User: A phenylalanine sits in a loop near the end of my target, a DUF2442 domain-containing protein from Bifidobacterium. How does this nanobody meet it?
Target sequence: MWVTDAVALDGSHVALRFSDGHCGVLDMSPYMDDGVFKRLRDPNVFKTARAGVSTVEWDNGTIDVAPETAYAQAVPFGA
Starting nanobody: QVQLQESGGGLVQAGGSLRLSCAASGSIDNLLMTGWYRQAPGKQRELVAAILDGGRKNYANSVKGRFTISRDNAANTVYLQMNSLKPEDTAVYYCNVLVLSDEGKFVLYWGQGTQVTVSS

This is the structural model for those sequences.
């Protein structure tokens, strides 16, 4: 299971598409007090969200989320 | 190509109400999400309310119970009813749509924004 597309929606939410066609919205605000994720509070960093090799990444891959975590935590779109 | 036009913004006293409209031109295929975001000066854009594919509605905690998002599919229009307005709701409000292209990629369209100003 891996992320195939990602786009920032606002300063804390990213839309994700996964290899099985599943789509959802991941809210990053619960993580932004921890370590490297504190940098995501900067909108210039957050807007760089993209699908990397296997997961969502920011800042040219210096910040990422485990694909299993992204899949589990993203709120699904309908269907 | 989707074009979005917001309307309904303005100046209102605290405690008042406004209704924002977002009209979309053209046919929208593969809609995943549509919603309202706002940006106050010096702050980042934030989600206010969204309707996801399948009809689920999502609200920011700061607006729950005061704002209601709705969609008129026949008119291809999304609304935001804003009641009990507070000065901290002052911002430019933007609507958007998120669609899935035929290649399986997200395409995100934004309106140009409408100003909402809430005075004490």
């Amino acid at each position: 299971m891996w992320v195939t597309d990602a786009v920032a929606l606002d300063g804390s939410h990213v839309a994700l598409r996964f290899s099985d066609g599943h789509c959802g919205v991941l809210d990053m605000s619960p993580y932004m007090d921890d370590g490297v994720f504190k940098r995501l509070r900067d909108p210039n960093v957050f807007k760089t969200a993209r699908a990397g090799v296997s997961t969502v990444e920011w800042d040219n891959g210096t910040i990422d989320v485990a694909p299993e975590t992204a899949y589990a935590q993203a709120v699904p779109f309908g269907a | 190509q989707v074009q979005l036009q917001e309307s309904g913004g303005g100046l209102v006293q605290a405690g008042g109400s406004l209704r924002l409209s977002c009209a979309a031109s053209g046919s929208i295929d593969n809609l995943l999400m549509t919603g309202w975001y706002r940006q106050a000066p010096g702050k980042q854009r934030e989600l206010v309310a969204a309707i996801l594919d399948g009809g689920r509605k999502n609200y920011a905690n700061s607006v729950k119970g005061r704002f209601t998002i709705s969609r008129d599919n026949a008119a291809n229009t999304v609304y935001l009813q804003m009641n009990s307005l507070k000065p901290e709701d002052t911002a430019v409000y933007y609507c958007n749509v998120l669609v899935l292209s035929d290649e399986g990629k997200f395409v995100l369209y934004w309106g140009q924004g409408t100003q909402v100003t809430v005075s004490s």

Reply: That residue is Phe77, and the nanobody surrounds it with Leu32, Met33, Leu52 and Leu98. Nearby, the nanobody's Phe106 lies against the target's strands, while framework residues meet the loop around target Leu9 and Asp10. Numbering is sequential along each chain, with no antibody scheme. Structures and outcomes are computed, not measured, with each effect read from how one predicted interface scores against another.

User: With that design as the reference, what does L32Y do in CDR1?

Reply: It is far inferior by the score. Leu32 rests against target Phe77. Tyrosine keeps that contact and reaches target Cys23, but the binder's Phe106 loses target Ala6. The larger ring may fit poorly here.

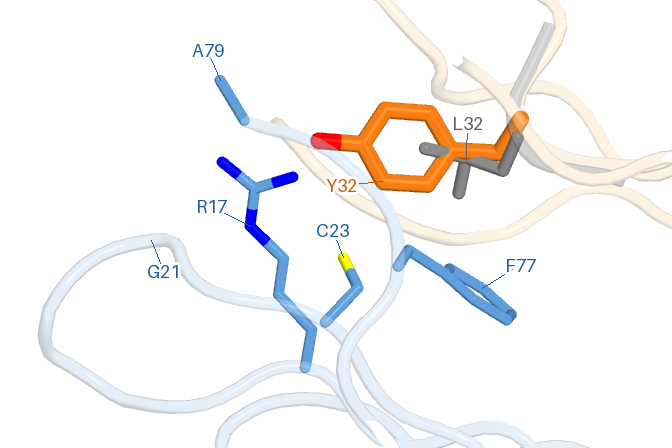
L32Y beside target Cys23 and Phe77, with the old side chain gray, the new one orange and target residues blue. These views use one predicted model apiece and draw its polar contacts as dashes; the text follows the consensus of the predictions, so the two can differ.

User: And K105R in CDR3?

Reply: The score is about level, so lysine stays. Lys105 hydrogen-bonds to the backbone of target Thr4 and lies against Asp5. Arginine keeps the positive charge but only grazes Asp5, which suggests the lysine's contacts contribute modestly.

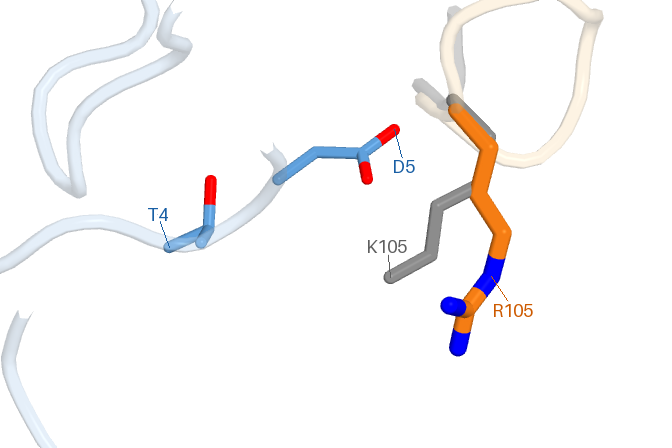
K105R with target Thr4 and Asp5.

User: What about L52F in CDR2?

Reply: This variant outperforms the reference in silico and replaces it. Leu52 touches target Phe77, whereas phenylalanine spans both Phe77 and Val25, plausibly covering more of this hydrophobic patch. The binder's Arg56 also gains a hydrogen bond to the backbone of target Pro76, while its Arg45 loses one to target Gly11.

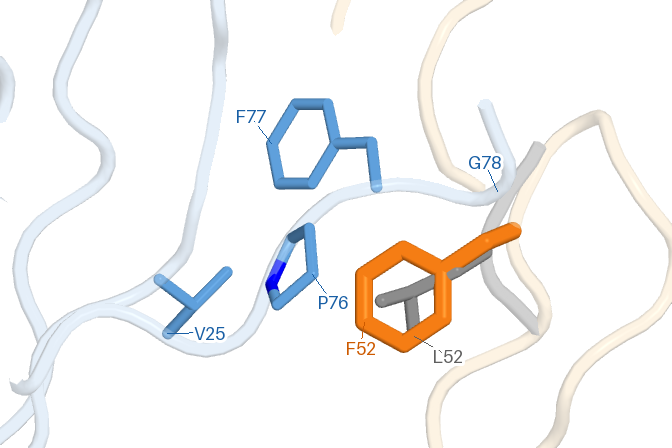
L52F with target Val25, Pro76, Phe77 and Gly78.

User: How does K105R fare with Phe52 in place?

Reply: It is again on a par with the reference, and is not kept. Arginine now forms a salt bridge with target Asp5 but gives up lysine's hydrogen bond to Thr4. One exposed polar contact may simply offset the other.

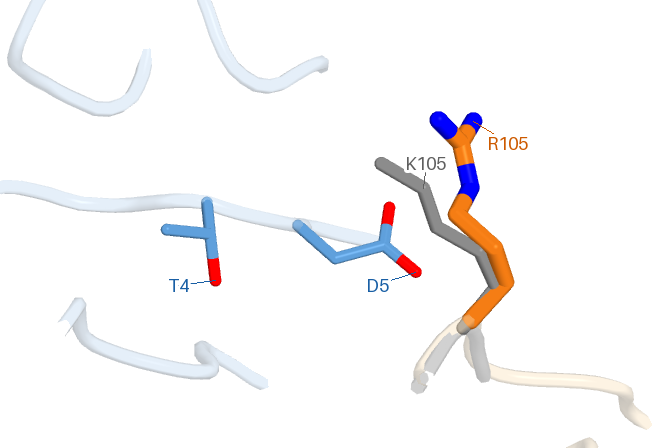
K105R beside target Thr4 and Asp5.

User: What happens with L100V in CDR3?

Reply: It is superior by the score and becomes the reference. Both side chains lie against target Arg17, so the differences are elsewhere. The binder's Leu32 gains target Cys23, Met33 gains Phe77, and Tyr37 trades contact with Asp10 for a hydrogen bond to the Leu9 backbone. Framework Gln44 loses target Arg41 and Pro43. The shorter valine may let the nanobody settle differently.

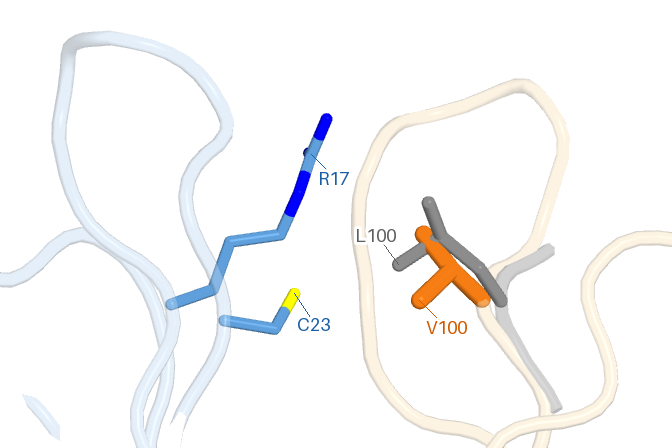
L100V with target Arg17 and Cys23.

User: And N58L in CDR2?

Reply: That underperforms in silico. Asn58 only brushes target His13, and leucine merely skims His13 and Val25, so it probably buries little. Meanwhile the framework contacts rearrange, and the binder's Tyr37 and Gln44 lose their hydrogen bonds to target Leu9 and Asn44.

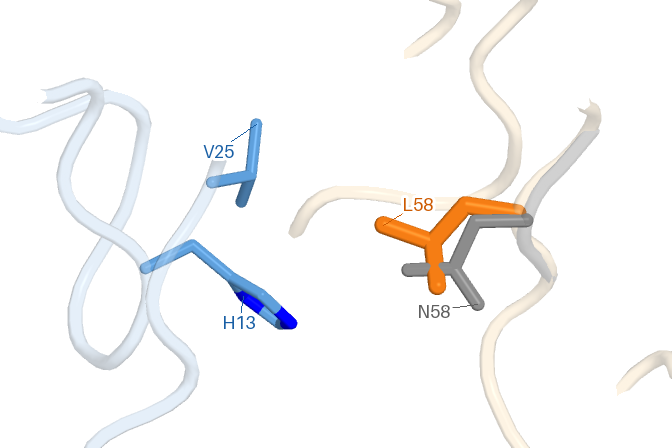
N58L near target His13 and Val25, with the old binder overlaid on the new pose.

User: What does L32Y do on the current reference?

Reply: Once more it is inferior by a wide margin. Leu32 now touches target Cys23 and Phe77, but tyrosine holds only Phe77. The binder's Met33 also loses Phe77, and Arg56 loses its bond to Pro76. On both backgrounds, tyrosine seems to disturb the surrounding fit.

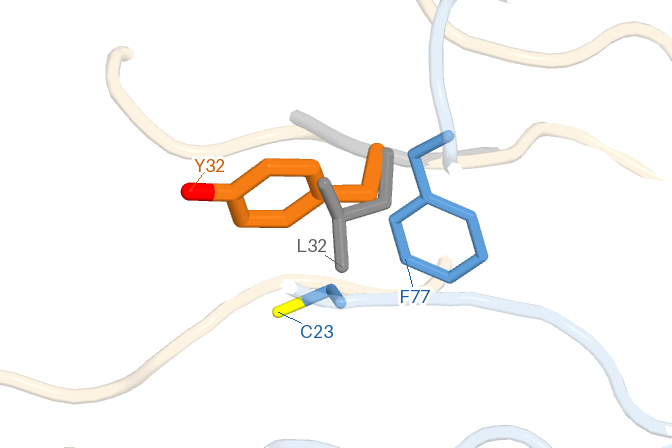
L32Y with target Cys23 and Phe77.

User: What about D53N+G54N+R56G, all in CDR2?

Reply: The combination badly underperforms in silico. In the reference, Gly54 makes a backbone-to-backbone hydrogen bond with target Phe77, and Arg56 bonds to the backbones of Pro76 and Ala79. Those bonds all vanish, as does the faint contact of position 53 with Phe77. CDR2 appears to release the target's loop, though this variant cannot assign blame to any one change.

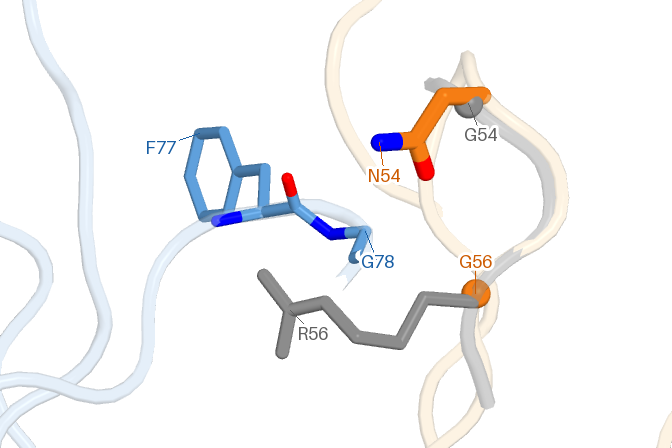
R56G and G54N near target Phe77 and Gly78, with the old binder overlaid on the new pose.

User: And L98E in CDR3?

Reply: By the score it is far inferior. Leu98 presses on target Phe77, but with glutamate the prediction finds no reliable arrangement of the complex, so new contacts cannot be described. A likely reason is the cost of stripping water from a charged group in a hydrophobic spot.

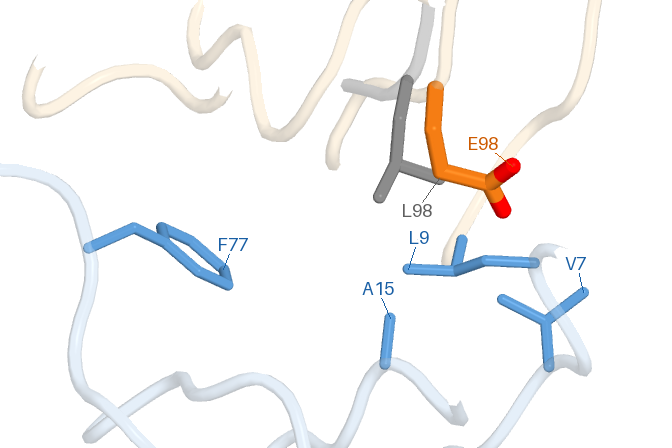
L98E with target Val7, Leu9, Ala15 and Phe77.

User: How does L108V compare, further along CDR3?

Reply: It underperforms the reference in silico. Leu108 hardly reaches target Val7, whereas valine sits against both Val7 and Leu9. However, the binder's Leu32 loses target Cys23, Met33 loses Phe77, and Tyr37 shifts its hydrogen bond from Leu9 to Asp10. The local gain may come at the expense of the central fit.

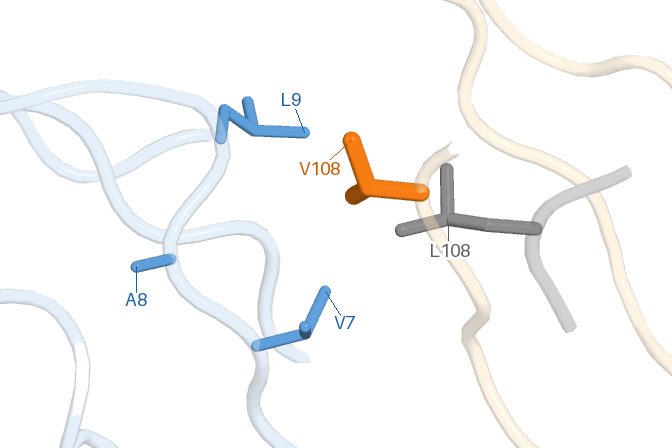
L108V with target Val7, Ala8 and Leu9.

User: What does G104R do in the same loop?

Reply: The variant is markedly inferior by the score. Gly104 uses its backbone to hydrogen-bond to target Arg17. Arginine loses that bond and puts a positive charge beside Arg17, so repulsion is a likely cause. The loop may also need glycine's flexibility.

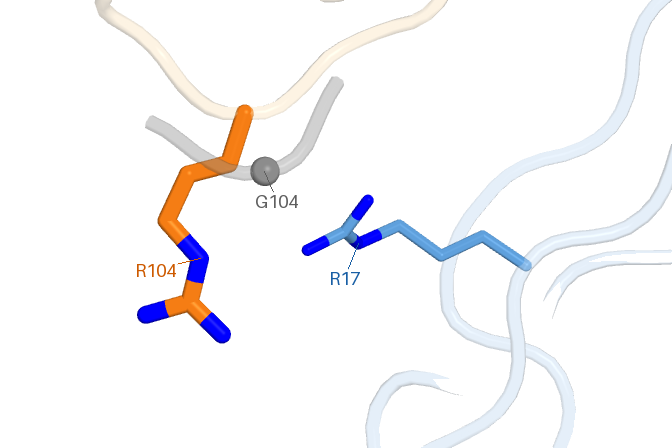
G104R beside target Arg17.

User: What about G54N by itself?

Reply: It underperforms in silico. Asparagine lies against target Phe77 but lacks glycine's backbone hydrogen bond to it. The binder's Asp53 gains a bond to target Gly78, while Met33 loses Phe77 and Val100 loses Arg17. A side chain here seems to hinder the close approach of the two backbones.

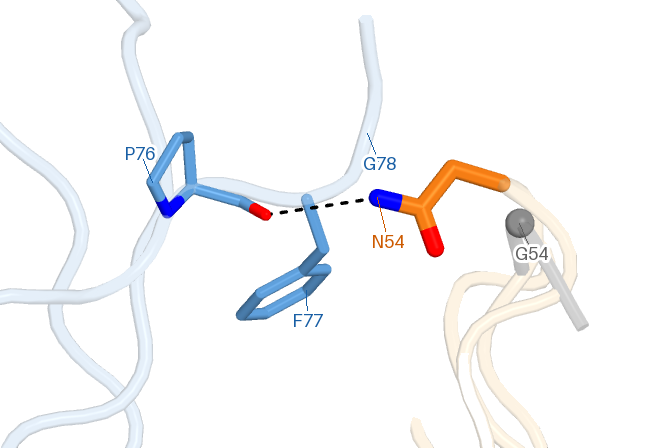
G54N with target Pro76, Phe77 and Gly78.

User: And T34M+D102S+L108Q, across CDR1 and CDR3?

Reply: Together they are superior by the score, and all three carry forward in the new reference. Positions 34 and 102 make no lasting contact with the target before or after. Gln108 only brushes target Val7 and Leu9, much as leucine brushed Val7. The contacts do not explain the gain, and no single change can be credited.

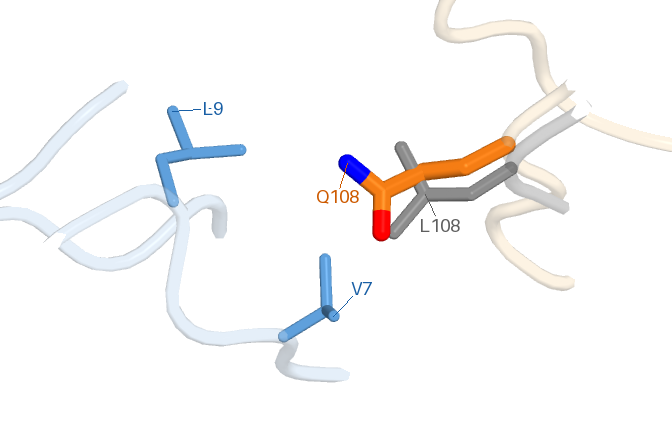
L108Q with target Val7 and Leu9.

User: What happens with G54H?

Reply: It underperforms heavily in silico. Glycine's backbone bond to target Phe77 disappears, and histidine only skims Pro76, Phe77 and Gly78. The binder's Arg56 loses its bond to Pro76 too, suggesting that the ring holds the loops apart.

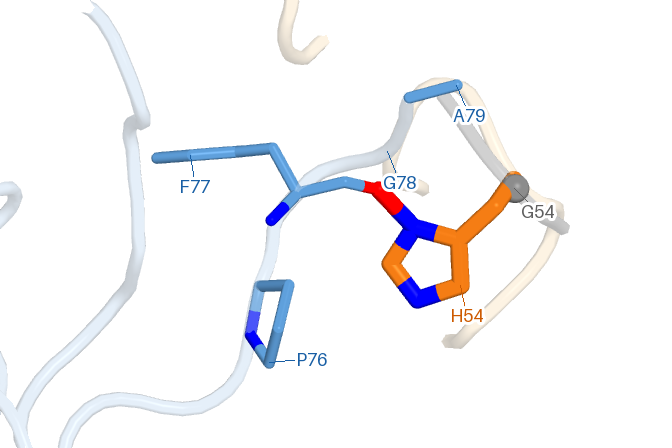
G54H with target Pro76, Phe77, Gly78 and Ala79.

User: And R56I?

Reply: That is far inferior by the score. Arg56 donates a hydrogen bond to the backbone of target Pro76, which isoleucine's side chain cannot do, and it rests on Ala79 instead. The binder's Gly54 also loses its bond to Phe77, so these neighboring bonds may support each other.

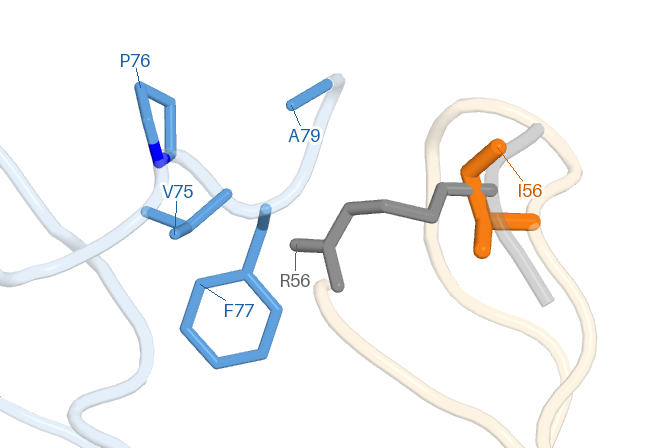
R56I with target Val75, Pro76, Phe77 and Ala79.

User: How does D53Y fare?

Reply: It scores about the same as the reference and is not adopted. Asp53 makes only glancing contact with target Phe77, while tyrosine lies against Phe77 and Gly78. Extra contact at this edge evidently adds little.

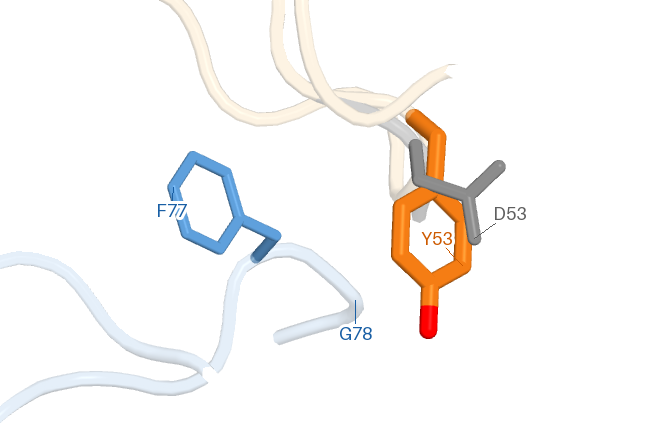
D53Y with target Phe77 and Gly78.

User: And D53R, which reverses the charge?

Reply: In silico it is roughly a tie, so aspartate stays. Arginine touches target Phe77 and Gly78 as lightly as aspartate touches Phe77. The binder's Arg56 gains contact with target Ala79, and Asn58 bonds to Asp10, without a clear benefit. Position 53 seems tolerant of both size and charge.

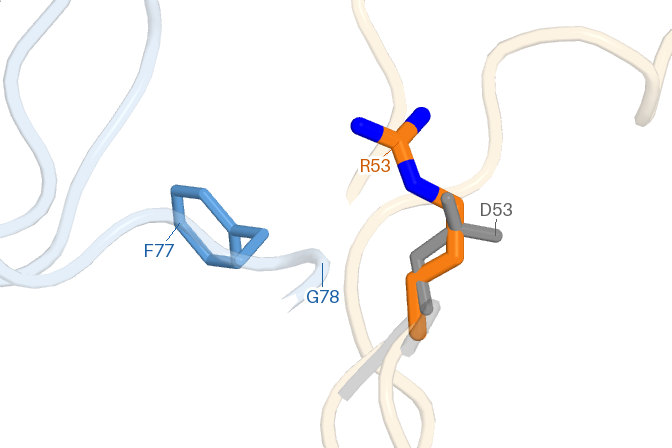
D53R with target Phe77 and Gly78.

User: What does G54D do?

Reply: By the score it is much inferior. The backbone bond to target Phe77 is lost, and aspartate just grazes Pro76. Asparagine, histidine and aspartate all break that bond, so the common problem is probably having a side chain here, whatever its charge.

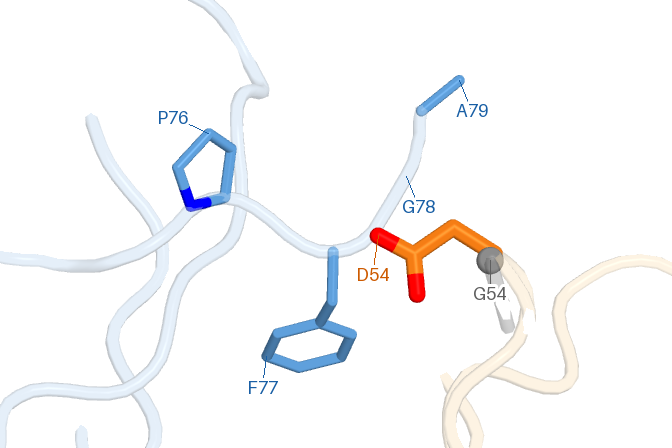
G54D with target Pro76, Phe77, Gly78 and Ala79.

User: What about F106Y in CDR3?

Reply: It underperforms sharply in silico. Phe106 makes a backbone hydrogen bond to target Asp5 and nestles among Asp5, Ala6, Val7, Ala15, Leu16, Arg17 and Cys23. Tyrosine keeps most of this, reaches Phe77 and bonds to the Leu16 backbone, but loses Ala6, and the binder's Val100 loses Arg17. The new bond may not repay the cost of burying a hydroxyl in a snug pocket.

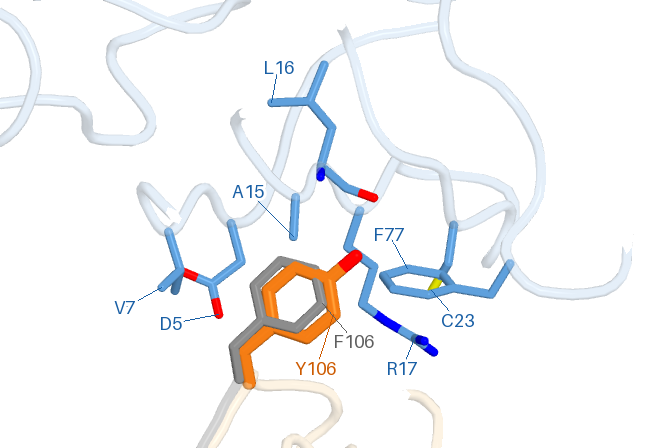
F106Y with target Asp5, Val7, Ala15, Leu16, Arg17, Cys23 and Phe77.

User: Which design is best overall?

Reply: The one carrying T34M+L52F+L100V+D102S+L108Q. It is far superior to the start by the score, and its interface is predicted with confidence, although real binding is unknown.
Final nanobody: QVQLQESGGGLVQAGGSLRLSCAASGSIDNLLMMGWYRQAPGKQRELVAAIFDGGRKNYANSVKGRFTISRDNAANTVYLQMNSLKPEDTAVYYCNVLVVSSEGKFVQYWGQGTQVTVSS

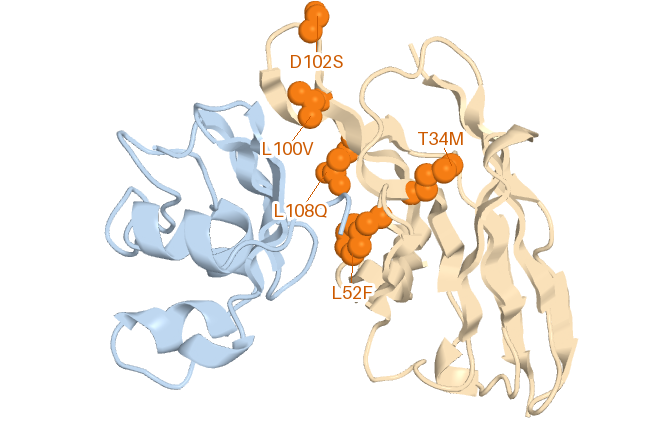
The final complex, with the target pale blue, the nanobody pale orange and side chains that differ from the start as orange spheres.

User: So what does this target want from a binder?

Reply: The predictions favor a hydrophobic collar around target Phe77, made of the binder's Leu32, Met33, Phe52 and Leu98, with the ring at 52 also covering target Val25. They favor phenylalanine at 106 in the pocket on the target's strands, and the compact valine at 100 beside target Arg17.

The favored polar contacts go largely to the target's backbone: Gly54 to Phe77, Arg56 to Pro76, Phe106 to Asp5 and framework Tyr37 to Leu9. Binder position 53 accepts varied side chains, and 105 takes lysine or arginine.

The predictions disfavor tyrosine at 32 or 106, a negative charge at 98, arginine at 104 next to target Arg17, and every tested replacement of Gly54 or Arg56. Leucine at 58 and valine at 108 also fall short. Added contacts do not by themselves raise predicted affinity, and the designs that keep the fit around Phe77 and the hydrogen bonds to its loop tend to fare best.